# Side-chain substitutions in a minibinder against a DUF1653 protein

The target was a DUF1653 domain-containing protein from *Clostridium pasteurianum*.

Target sequence: MYRYYRHFKGNWYVVRSIGRDTDTIKSKVAYQTLYSNTEKNIKEGDEFYRDYDEFIVETDKEKYPNAEQKYRFMNVEELKKQLGEERVKEMVNNELFGGR

Starting binder: QSALSRKQRRALERFEEIMEEIEREEREAEGEGDAEARRRLRARRERAIRRAREFAEENAASPTEFLKFELAIEIYSSN

All structures and binding effects described here were predicted, and none was measured.

## 1. L67M

In the binder's third helix, L67 packed against target Y4 and L34, and its backbone hydrogen-bonded to Y4. Methionine left predicted binding essentially unchanged. It reached target Y2 and V14 as well but lost the hydrogen bond. The starting design remained the template.

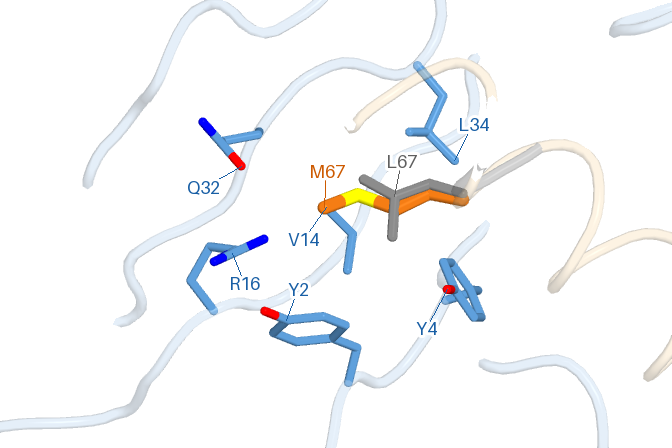
L67M beside target Y2, Y4, V14 and L34, with the old side chain gray, the new one orange and target residues blue. In every panel, a dashed line is a polar contact in that particular model; the description keeps to bonds found in a majority of the models.

## 2. I75V

Binder I75, in the same helix, lay against target V76, V88, K89 and V92, with a backbone hydrogen bond to K80. The substitution was predicted to boost binding, and the mutant became the template. Valine kept all these contacts, while binder S77 replaced S78 in bonding to K80. The shorter branched side chain may have fitted this largely nonpolar patch more comfortably.

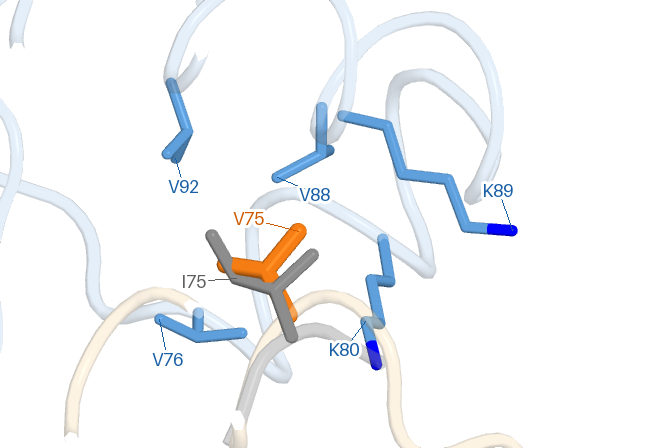
I75V among target V76, K80, V88, K89 and V92.

## 3. A3L and E16V

A3, in the binder's opening loop, grazed target F97 and R100, while E16, in the first helix, formed a salt bridge with target K89. By the model, this mutant was less likely to bind, and it was dropped. L3 packed on target L96, but valine could not replace the charge pair. Either substitution could have been responsible.

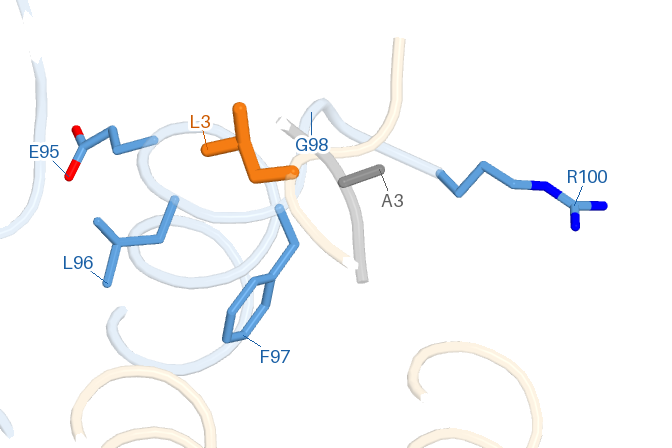
A3L near target L96, F97 and R100.

## 4. S2L, E20A and L67R

Binder S2 brushed target E44 and L96, E20 brushed K89, and L67 rested on Y4 and L34. The combination was computed to be neutral, so the template stood. L2 remained peripheral, A20 made no steady contact, and R67 added packing on target V14. Binder E16 lost its bridge to K89, suggesting that this pair was not indispensable.

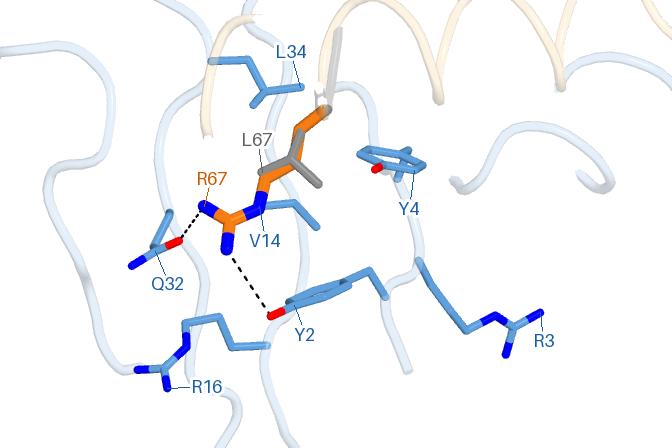
L67R near target Y4, V14 and L34.

## 5. L4F

L4, in the binder's opening loop, packed on target F97. Predicted binding held steady with phenylalanine, and the template was retained. The ring met the same partner and found no others.

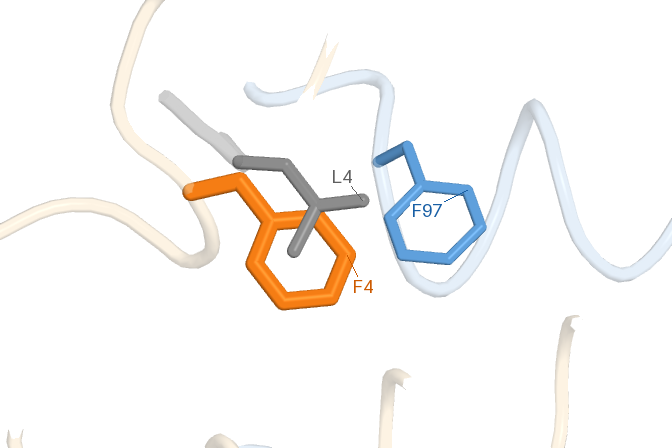
L4F beside target F97.

## 6. L4F and L67H

Here the binder leucines touching target F97 (L4) and target Y4 and L34 (L67) were replaced together. The pair was computed to be favorable and was carried forward. H67 packed on target Y2, Y4 and V14 and hydrogen-bonded to Y4 and R16, while F4 stayed on F97. Since L4F alone had been neutral, histidine apparently made the difference, perhaps with help from F4. Its compact polar ring combined packing with side-chain hydrogen bonds, which neither methionine nor arginine had done.

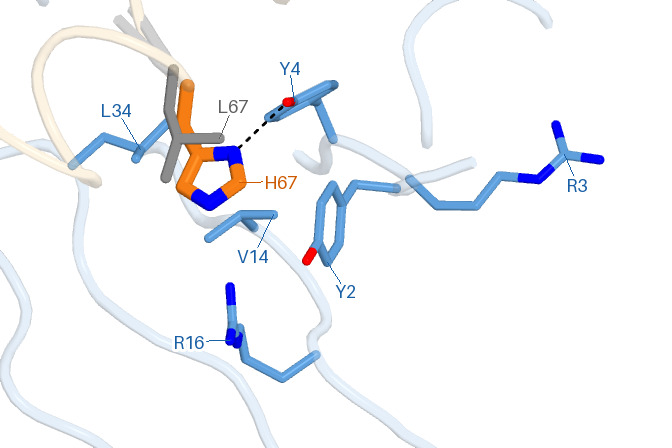
L67H near target Y2, Y4, V14 and R16.

## 7. A72K

Binder A72, in the third helix, sat against target F97. Lysine was predicted to diminish binding and was not kept. It still touched F97 and added a hydrogen bond to target N93, but binder A3 lost its packing on F97 and binder E70 its bond to Y4. A long, charged side chain probably disturbed a snug fit.

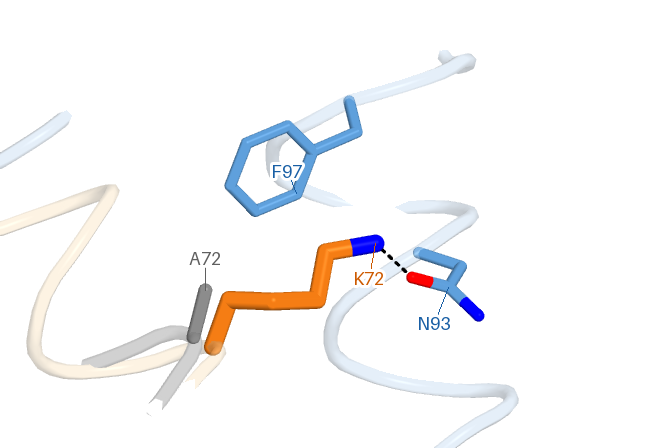
A72K beside target N93 and F97.

## 8. I49F

I49, in the binder's second helix, had no steady contact with the target. The model made this mutant much less likely to bind, and it was discarded. F49 also stayed clear of the target, although binder L71 lost contact with F97. The contacts explained little; the bulky ring may have upset packing among the binder's own helices.

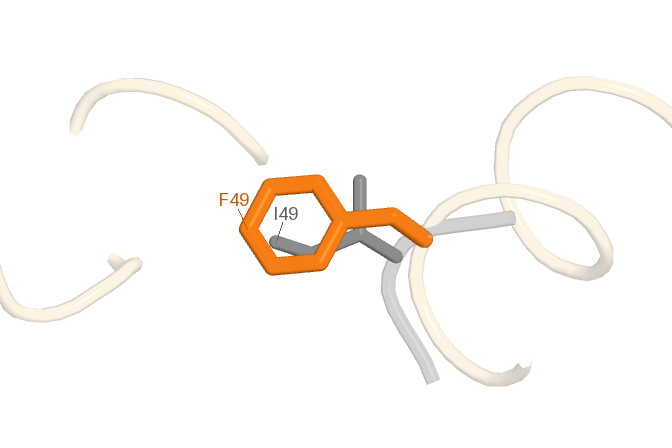
I49F, with no target residue close enough to be drawn.

## 9. E23D, E65Q and N79Q

Binder E23 lay near the like-charged target E85, E65 had no steady partner, and the backbone of terminal N79 hydrogen-bonded to E85. Together the substitutions were predicted to boost binding, giving a new template. D23 remained near E85, Q65 stayed free, and Q79 only skimmed E85, which now bonded to binder S78. That new bond or reduced repulsion might have helped, but no substitution could be credited individually.

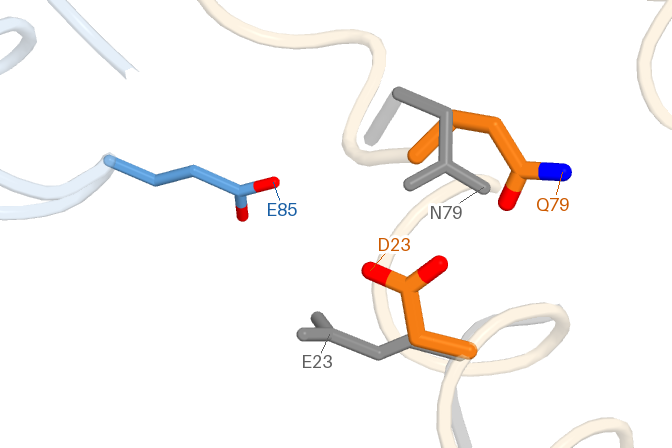
N79Q and E23D near target E85.

## 10. F4L, E16Q and Y76G

Binder F4 touched target F97, and E16 bridged to K89 and R100. Binder Y76, in the third helix, packed on K89 and hydrogen-bonded to N93. This mutant was computed to be strongly unfavorable and was set aside. L4 still met F97, but Q16 and G76 had no steady contacts. Lost charge pairing, lost aromatic surface and glycine's tendency to loosen helices could all have contributed.

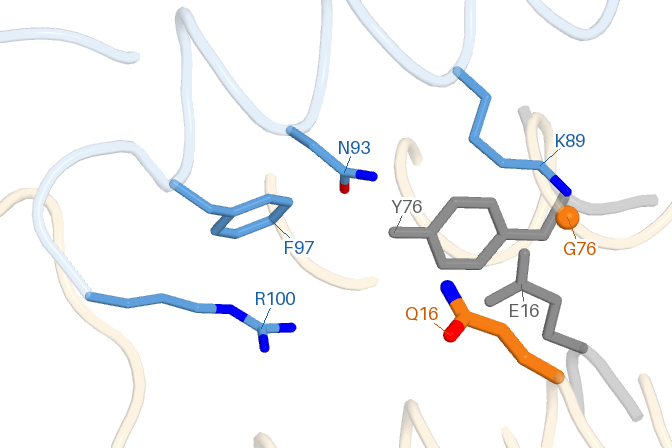
Y76G and E16Q near target K89, N93 and R100.

## 11. V75A and Q79S

Binder V75 packed on target V76, V88, K89 and V92, whereas Q79 scarcely reached E85. Binding was predicted to diminish, so the template stayed. S79 gained hydrogen bonds to E85, but A75 kept only its V92 packing and backbone bond to K80. Alanine was plausibly too small for a site where valine had outperformed isoleucine, though it was not tested alone.

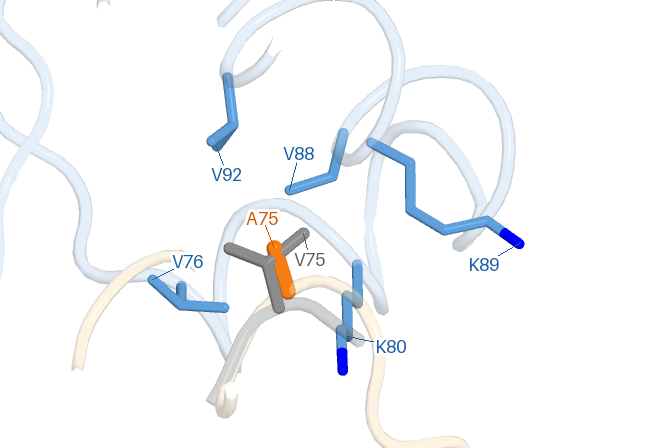
V75A among target V76, K80, V88, K89 and V92.

## 12. S2N and L71F

Binder S2 lightly touched target F97 and G98, while L71, midway along the third helix, nestled against Y4, W12 and V92. The mutant was far less likely to bind, by the model, and was rejected. No reliable bound arrangement emerged. Crowding by F71 was a reasonable suspicion, but S2N could not be excluded.

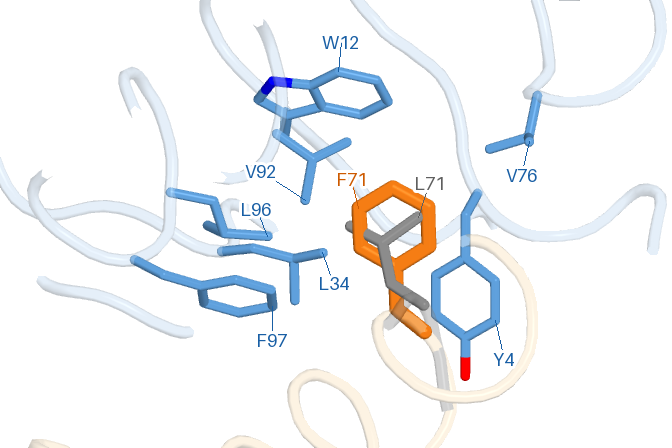
L71F near target Y4, W12 and V92.

## 13. F4L

Binder F4, lying against target F97, was returned to leucine with no other change. The reversal was computed to be unfavorable, and phenylalanine stayed. L4 still packed on F97, but neighboring binder A3 lost both its packing and its backbone hydrogen bond there. The ring may have helped position the loop, a benefit that evidently depended on substitutions made since mutant 5.

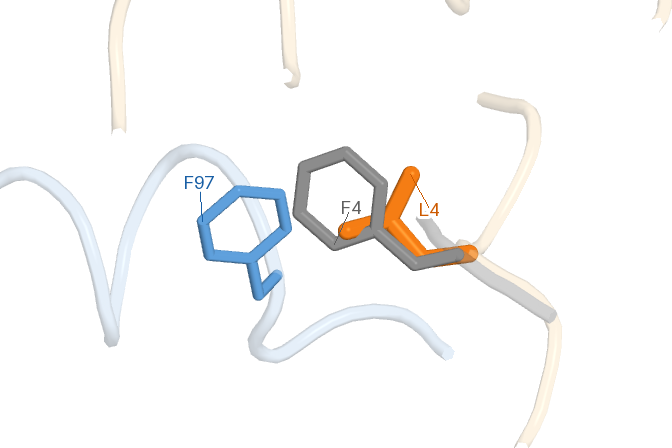
F4L beside target F97.

## 14. K68I and L71Y

Binder K68 packed on target L34 and L96, hydrogen-bonded to the L34 backbone and formed a salt bridge with E44. Binder L71 contacted Y4, W12 and V92. The substitutions were predicted to diminish binding sharply and were abandoned. The model could not place this mutant with confidence. Isoleucine lacked lysine's charged tip, and tyrosine may have overfilled the leucine site, but their effects were inseparable.

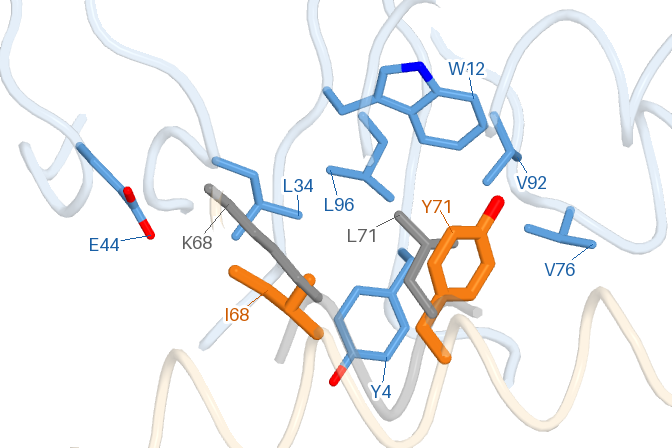
L71Y and K68I near target Y4, W12, L34, E44 and V92.

## 15. E13L, E16R and L71E

Binder E13 paired with target R100, E16 with K89 and R100, and L71 packed on Y4, W12 and V92. The computed effect was highly unfavorable, leaving the template in place. L13 lost contact, R16 merely grazed target N93, and E71 lay against Y4, W12 and L96. The lost salt bridges and a carboxylate in hydrophobic surroundings were both likely costs.

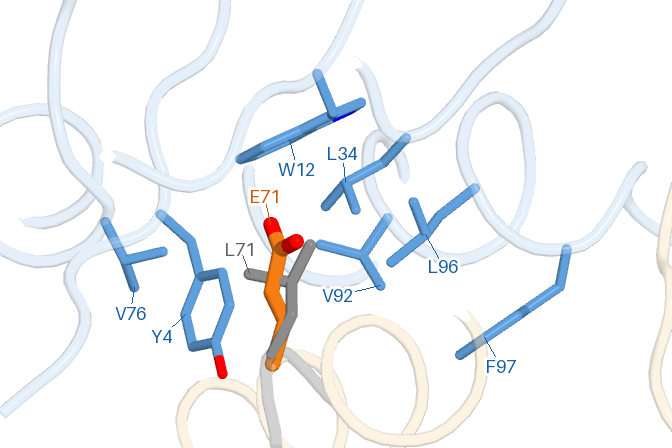
L71E near target Y4, W12, V92 and L96.

## 16. K68P

Proline replaced binder K68, the third-helix partner of target L34, E44 and L96. By the model, the mutant was much less likely to bind, and it went no further. P68 made only glancing contact with L34 and E44, and binder T64 lost its packing on L34. Besides removing lysine's interactions, proline probably distorted the helix, since it cannot donate a backbone hydrogen bond.

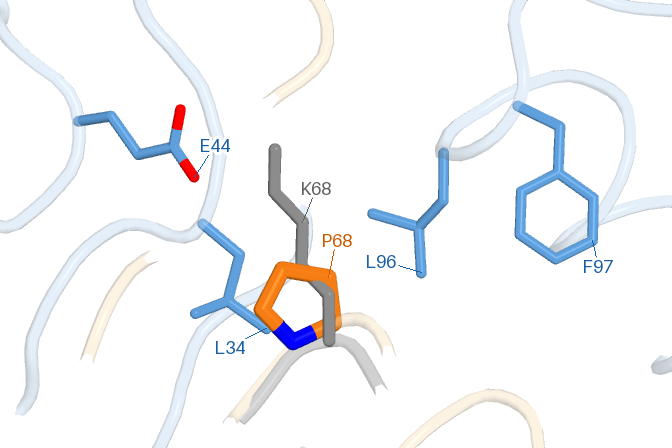
K68P near target L34, E44 and L96.

## 17. Q65L

Binder Q65 lay in the third helix without a steady target partner. Leucine made no appreciable difference to predicted binding and was not adopted. It too remained out of contact. Binder A3 lost its hold on target F97, while binder Q1 gained contacts with S36, E44 and L96, suggesting that the opening loop could settle in more than one way.

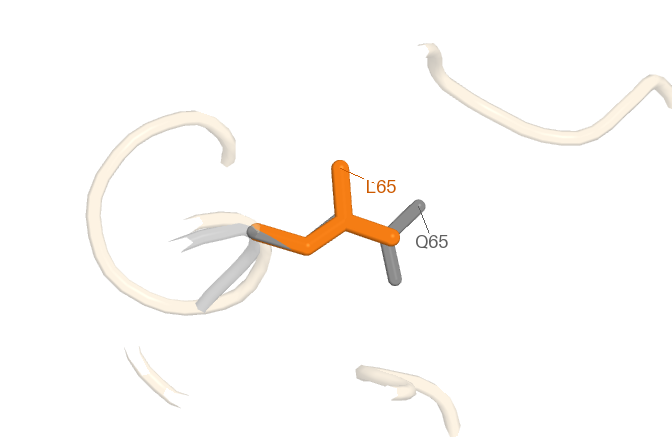
Q65L, with no target residue close enough to be drawn.

## What the predictions favored

Mutant 9 was the best design overall, carrying L4F, E23D, E65Q, L67H, I75V and N79Q. Its interface was modelled with confidence, and it was predicted to be far more likely to bind than the starting design.

Final binder: QSAFSRKQRRALERFEEIMEEIDREEREAEGEGDAEARRRLRARRERAIRRAREFAEENAASPTQFHKFELAIEVYSSQ

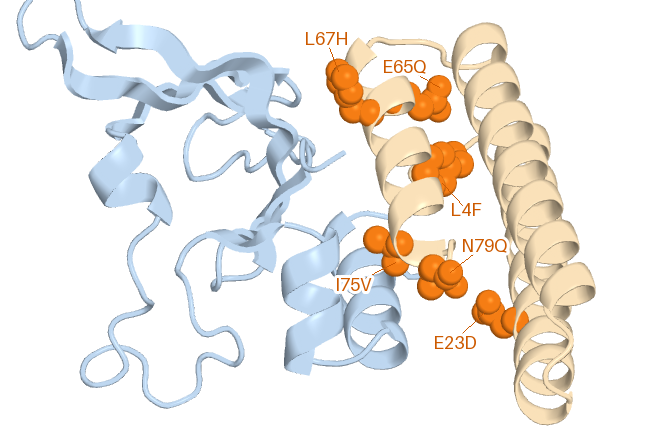
The final complex, with the target pale blue, the binder pale orange and side chains that differ from the start as orange spheres.

The binder's third helix carried most of the interface. There the predictions favored histidine at 67 against target Y4 and V14, lysine at 68 for L34 and E44, small alanine at 72 beside F97, and valine at 75 against V76, V88 and V92. In the opening loop, they came to prefer phenylalanine at 4 against target F97.

With support only from combined substitutions, they also favored leucine at binder position 71 against target Y4 and W12, tyrosine at 76 against K89 and N93, and glutamates at 13 and 16 facing R100 and K89.

The predictions argued against proline at binder position 68, lysine at 72 and phenylalanine at 49, although 49 lay outside the interface. Less directly, they discouraged aromatic or acidic residues at 71, alanine at 75 and glycine at 76.